Engineer: What surface of the target does this binder cover?

Analyst: A largely hydrophobic patch on a class I SAM-dependent methyltransferase, where a helix lies beside strands and a loop. The binder is a 65-residue miniprotein. All structures and binding effects here are computed, and none has been tested experimentally.

Engineer: The target sequence is: MSSPLIVKSVVEIGCCKVCQGEATLYGVTDFNTICHSENASRYTYPLTGVAIYYHQCQTCGLVYTHACDDWTSADYAQHMYNEDYGQFDPNYEINRPMRNRDLILTLFKKYHGKKMLDYGGGTGTLARLMQEVGIDMVAWDPFVPGDYPELNSYEFMTSFEVFEHTPDPHKTLAEVSGFLKKGGVFFFSTATTDEVSHLGMTDWYIAPRTGHITIHSEASLNALFSAHGFQITHLNRWSHVAMKMVA

The starting binder is: SKIVTLKEFVELIREIMGDEVDLLFFARWLFPDDSYGVSEEFFEDLKKAVETGNYESDLEVELRI

Predicted complex (target, then binder):
Amino acid sequence: MSSPLIVKSVVEIGCCKVCQGEATLYGVTDFNTICHSENASRYTYPLTGVAIYYHQCQTCGLVYTHACDDWTSADYAQHMYNEDYGQFDPNYEINRPMRNRDLILTLFKKYHGKKMLDYGGGTGTLARLMQEVGIDMVAWDPFVPGDYPELNSYEFMTSFEVFEHTPDPHKTLAEVSGFLKKGGVFFFSTATTDEVSHLGMTDWYIAPRTGHITIHSEASLNALFSAHGFQITHLNRWSHVAMKMVA
Amino acid sequence: SKIVTLKEFVELIREIMGDEVDLLFFARWLFPDDSYGVSEEFFEDLKKAVETGNYESDLEVELRI
Repeated sequence: MSSPLIVKSVVEIGCCKVCQGEATLYGVTDFNTICHSENASRYTYPLTGVAIYYHQCQTCGLVYTHACDDWTSADYAQHMYNEDYGQFDPNYEINRPMRNRDLILTLFKKYHGKKMLDYGGGTGTLARLMQEVGIDMVAWDPFVPGDYPELNSYEFMTSFEVFEHTPDPHKTLAEVSGFLKKGGVFFFSTATTDEVSHLGMTDWYIAPRTGHITIHSEASLNALFSAHGFQITHLNRWSHVAMKMVA
Repeated sequence: SKIVTLKEFVELIREIMGDEVDLLFFARWLFPDDSYGVSEEFFEDLKKAVETGNYESDLEVELRI
């Protein structure tokens, strides 16, 4: 018998997780709302009756929920990233690690002889693909048991479709920064609210069951990365590169 | 977002990714279709610039920064 699904209640006015500005209630959806390119398909699973409230920061535009703020790794494993997760993330692409390998090989030739770390890399598929072509990449994922990476050791890091799943943006970026050498490059993906939030709560990316609990804007990423001593460039609507300017 | 010249685009990308980056591949990856507001003339100018080493152009592109 599984434990009950419990999420933190919400207040009308929140405090932005990135910039500490006033965040107002953006909307609400059922926990079982999923990320799906066809909007009607977002609502096909049985209602849990658990309301997930999203706030939007009035300064930096971050859209986020507090619902999972006190969740442990066990709570995530039981209620979100369990064996059923794949049916709740139907946009998963089987060839994604191969495409990311090819993209890194094509765009970041400067780093081919350097140590690389894939943050949030799951079971390490991308790292294995890179090793097969002679690139020294390892993977780390906070939800997968494994050896913690060596601090201040990587000149190049990746993180693909991870930041929208993280309840504490500052803690996540501090951890990424801790692995990265000064002057190191962080190549990552997360879709921004500038591209996805014009539809409000009906936007396909607003999807608590899929783990989309933190939806950045370009402004929220700028504020977050600047606070940690990075310069960031937004390459397109979901791909970004940041350089660590400080030790 | 920021509007940049072809020269500024190349300088920024090389600063980040190094001088060996395939600029034509990268530009096509950034702007895969017409909805991104980038003309075929931009890609033609970029191709000529890569071949000649001359990045002067009056064409501009919008970067998301």

What's the binding outcome of changing the binder's phenylalanine 26 to tyrosine?

Analyst: A predicted reduction. Phe26, in helix 2, rests against target Leu107 and Leu235. A hydroxyl may be unwelcome between leucines, but the mutant cannot be placed reliably.

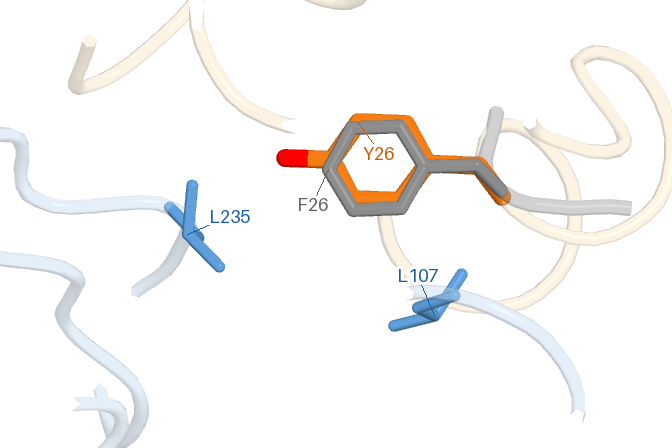
Phenylalanine 26 to tyrosine near Leu107 and Leu235, with the old side chain gray, the new one orange and target residues blue. Dashes in these pictures mark polar contacts in a single prediction; the text goes by what most predictions agree on, which may be fewer bonds.

Engineer: Does arginine 64 to threonine leave binding intact?

Analyst: No, it impairs predicted binding. This loop arginine forms a salt bridge with target Glu218 and pairs backbones with target His234. Losing the charge probably matters, though the mutant's pose is uncertain.

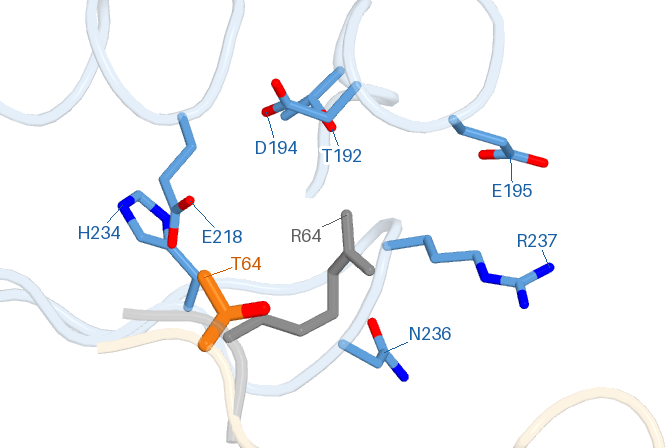
Arginine 64 to threonine near target Glu218, His234, Asn236 and Arg237.

Engineer: Rate valine 21 to tyrosine as positive, negative, or null for affinity.

Analyst: Negative, the predictions say. Val21 touches target Leu107 from a loop. Tyrosine may be too bulky, but there is no dependable pose to check.

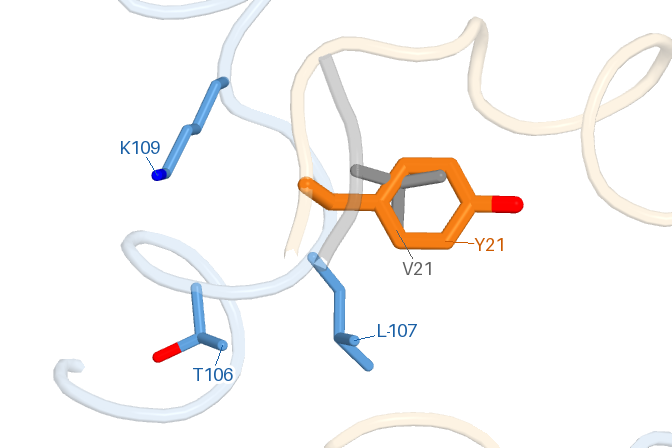
Valine 21 to tyrosine near target Thr106, Leu107 and Lys109.

Engineer: What's the outcome of leucine 30 to methionine?

Analyst: A predicted improvement, making this the running best. Both side chains meet target Leu235 from helix 2, and flexible methionine may fit more comfortably. The backbone of binder Glu15 also gains a hydrogen bond to target Lys110.

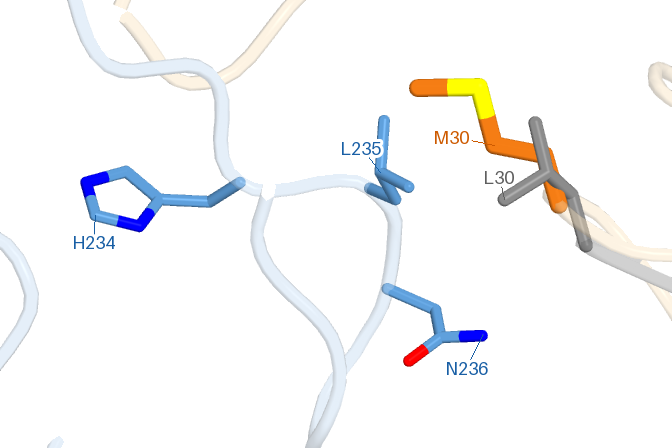
Leucine 30 to methionine near target His234, Leu235 and Asn236.

Engineer: Does tryptophan 29 to phenylalanine leave binding intact?

Analyst: Yes, essentially untouched as modeled, so Trp29 stays. Either ring contacts target Leu103, Leu107, Leu235 and Ser239. The mutant adds hydrogen bonds to target Asn236 and Arg237, with no evident benefit.

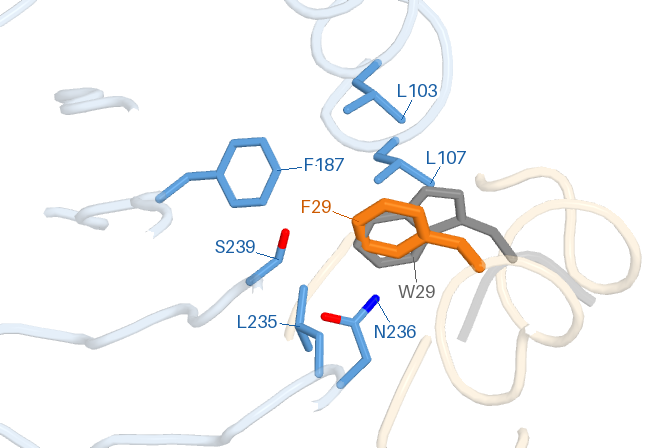
Tryptophan 29 to phenylalanine near target Leu103, Leu107, Leu235 and Ser239.

Engineer: How would you rate leucine 12 to threonine?

Analyst: Null is the expectation, and Leu12 remains. In helix 1, it only grazes target Thr233, so threonine's lack of a lasting contact probably costs little.

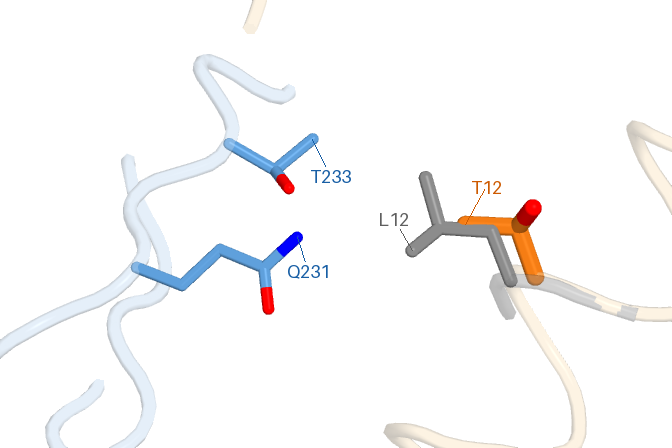
Leucine 12 to threonine near target Gln231 and Thr233.

Engineer: What does isoleucine 16 to phenylalanine do to binding?

Analyst: It reduces computed binding. Ile16, in helix 1, sits against target Val241. The ring also reaches target Thr233, Ala242 and Met243, but the bond to target Lys110 disappears. The extra bulk may shift the helix.

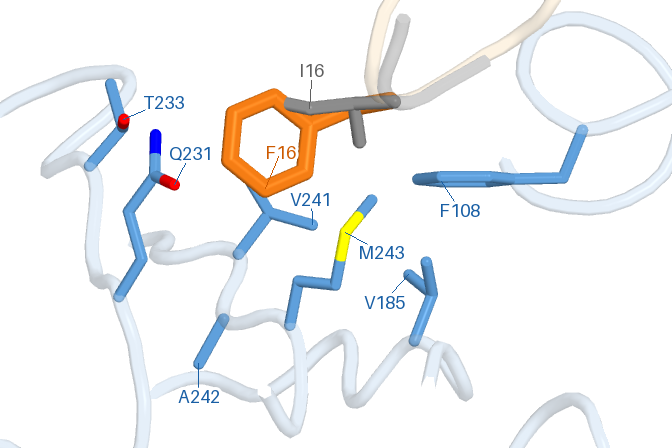
Isoleucine 16 to phenylalanine near target Thr233, Val241, Ala242 and Met243.

Engineer: Is binding preserved with methionine 17 to tryptophan?

Analyst: No, it is predicted to suffer. Tryptophan keeps methionine's contact with target Phe108 and adds target Leu235 and Val241. However, binder Ile16 loses that valine and Glu15 loses its hydrogen bond, suggesting crowding along helix 1.

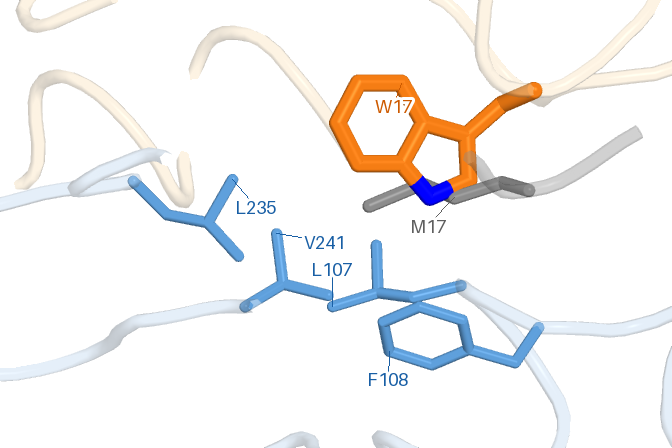
Methionine 17 to tryptophan near target Phe108, Leu235 and Val241.

Engineer: Rate isoleucine 65 to asparagine for affinity.

Analyst: Most likely null, by the predictions, so Ile65 stays. This terminal residue leans on target Thr233, while asparagine merely brushes that area. The packing seems dispensable.

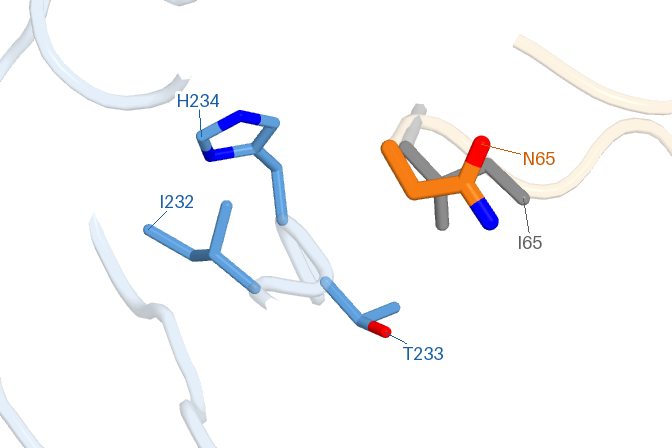
Isoleucine 65 to asparagine near target Ile232, Thr233 and His234.

Engineer: What's the binding outcome of isoleucine 16 to valine?

Analyst: A modeled reduction. Both touch target Val241, so the contacts don't explain it. Since phenylalanine also fares worse, isoleucine's size and shape may suit this spot.

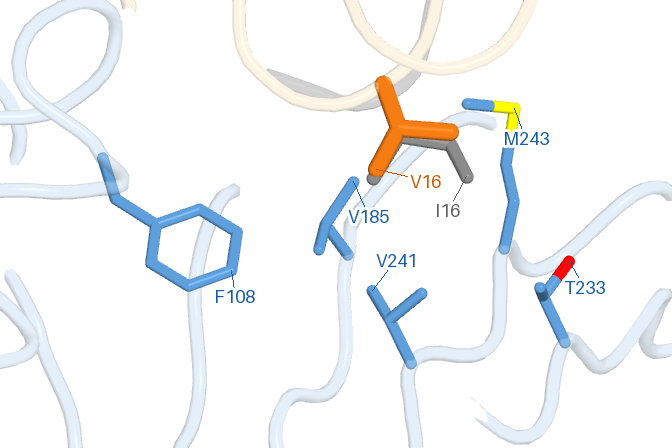
Isoleucine 16 to valine near target Phe108, Thr233 and Val241.

Engineer: Does methionine 17 to valine leave binding intact?

Analyst: Yes, predicted binding holds level, and Met17 is retained. Valine keeps target Phe108 and adds target Leu107, so a smaller hydrophobic residue apparently suffices.

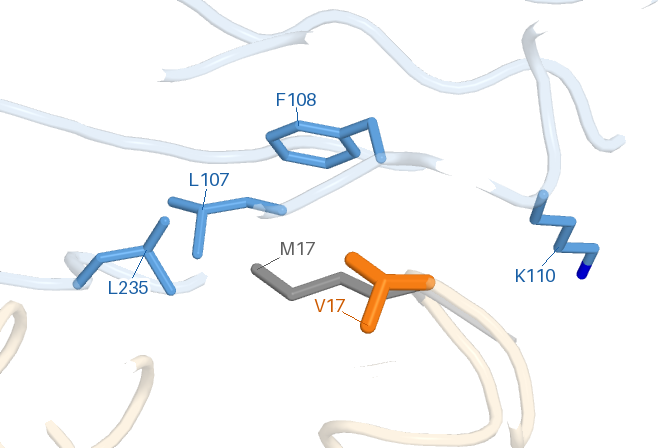
Methionine 17 to valine near target Leu107 and Phe108.

Engineer: Rate phenylalanine 26 to alanine together with tryptophan 29 to asparagine.

Analyst: Strongly positive in the predictions, and the pair joins the running best. Ala26 gives up target Leu235 and scarcely reaches target Leu107. Asn29 trades the ring's packing for a backbone hydrogen bond to target Asn236. Meanwhile, binder Met17, Ser35 and Tyr36 gain contacts with target Leu235, Arg237 and Asn236, respectively. Less bulk may let the binder settle, though this mutant alone cannot apportion credit.

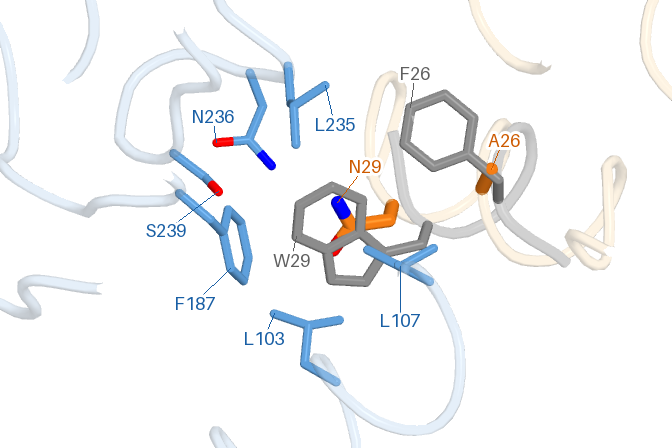
Phenylalanine 26 to alanine and tryptophan 29 to asparagine near target Leu103, Leu107, Leu235 and Asn236.

Engineer: What comes of asparagine 29 to phenylalanine?

Analyst: A predicted improvement, carried forward. Phe29 keeps the backbone bond and covers target Leu103, Leu107, Leu235 and Ser239, plausibly burying hydrophobic surface. This design differs from the earlier Phe29 mutant only by Ala26 and ranks well above it, which supports a benefit from alanine there.

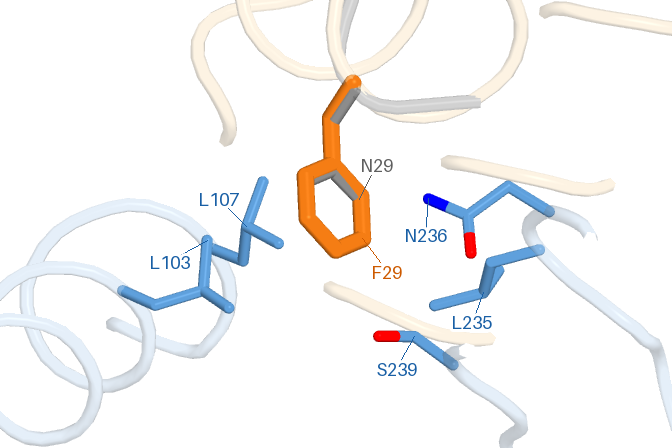
Asparagine 29 to phenylalanine near target Leu103, Leu107, Leu235 and Asn236.

Engineer: Does phenylalanine 25 to serine preserve binding?

Analyst: Yes, with little computed change, so Phe25 stays. Its ring lies across target Leu103, Thr106 and Leu107, whereas serine only skims the latter two. That packing appears to contribute little.

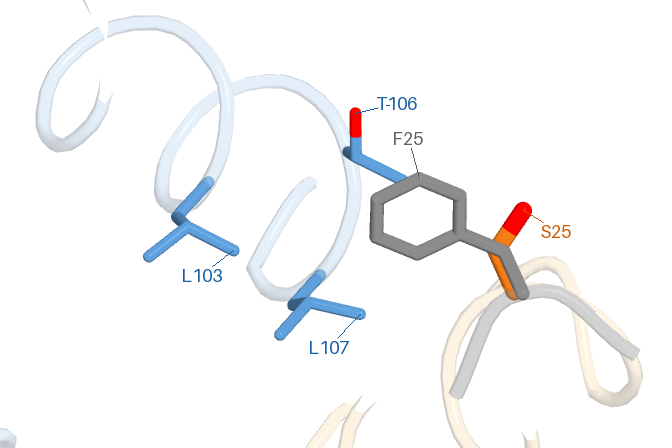
Phenylalanine 25 to serine near target Leu103, Thr106 and Leu107.

Engineer: Is tyrosine 36 to glutamate positive, negative, or null?

Analyst: Negative for expected affinity. Tyr36, in a loop, nestles against target Asn236 and Arg237 and hydrogen-bonds to that arginine's backbone. Glutamate holds no stable contact, and binder Ser35 loses its bonds to the arginine too. An opposite charge apparently cannot replace the ring's fit.

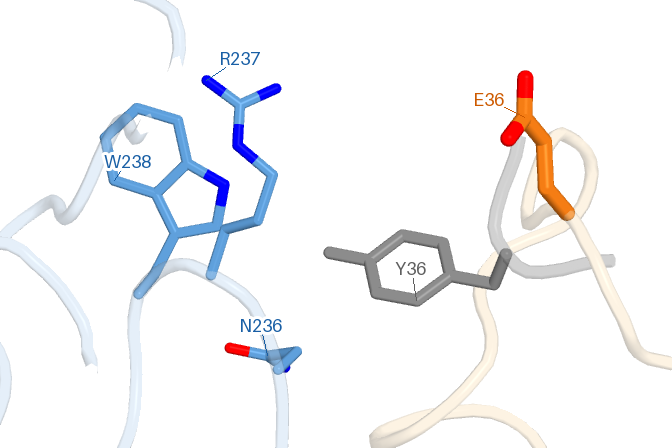
Tyrosine 36 to glutamate near target Asn236, Arg237 and Trp238.

Engineer: What's the binding outcome of leucine 12 to histidine?

Analyst: A predicted improvement, giving a new running best. Histidine turns a glancing contact with target Thr233 into a hydrogen bond, although binder Glu15 loses its bond to target Lys110. Threonine made no difference here, so reach probably matters alongside polarity.

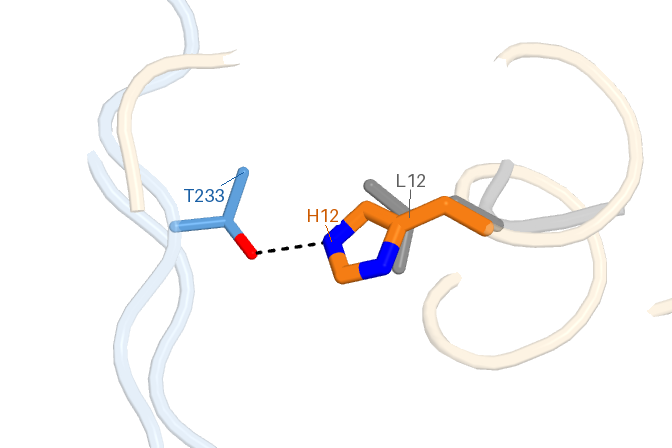
Leucine 12 to histidine near target Thr233.

Engineer: Does isoleucine 65 to valine leave binding intact?

Analyst: Yes, essentially unchanged as modeled, and Ile65 remains. Both branched side chains rest on target Thr233, consistent with a tolerant position.

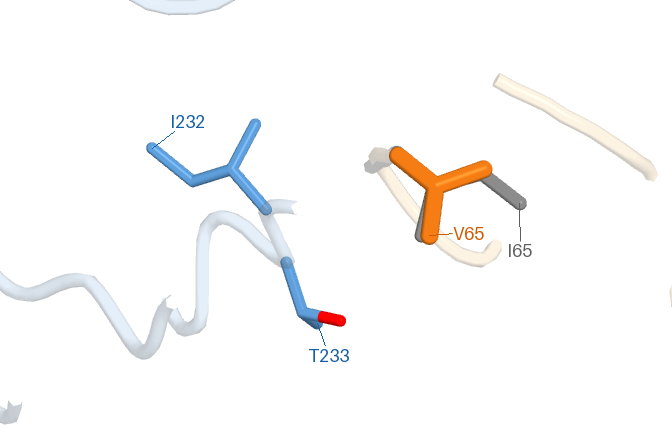
Isoleucine 65 to valine near target Ile232 and Thr233.

Engineer: Which design is best overall?

Analyst: The one carrying His12, Ala26, Phe29 and Met30, predicted to bind far better than the start, with a confidently modeled interface. Its sequence is: SKIVTLKEFVEHIREIMGDEVDLLFAARFMFPDDSYGVSEEFFEDLKKAVETGNYESDLEVELRI

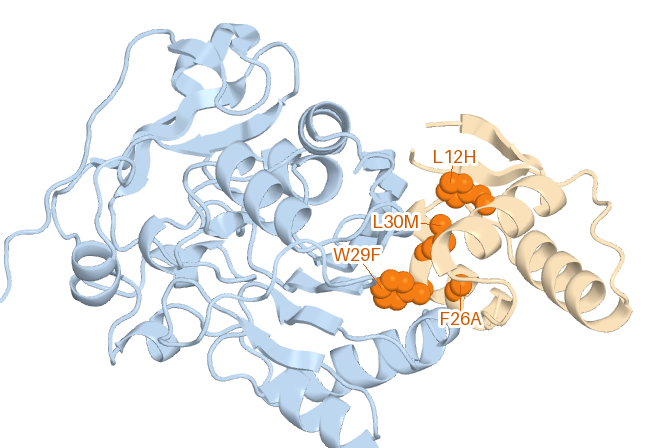
The whole final complex, with the target pale blue, the binder pale orange and side chains that differ from the start as orange spheres.

Engineer: So what does this target want from a binder?

Analyst: The predictions favor a hydrophobic center without excess bulk. Around target Leu103, Leu107 and Leu235, that means binder Phe29 supported by a small Ala26 and a flexible Met30. Binder position 16 prefers isoleucine against target Val241, while position 17 accepts methionine or valine against target Phe108.

Around that center, they favor specific polar contacts: binder His12 with target Thr233, binder Ser35 and Tyr36 with target Arg237, and binder Arg64 with target Glu218. Binder positions 25 and 65 are more forgiving. The predictions argue against large rings at 16, 17, 21 and 26, shortening Ile16, and giving up the contacts of Tyr36 or Arg64.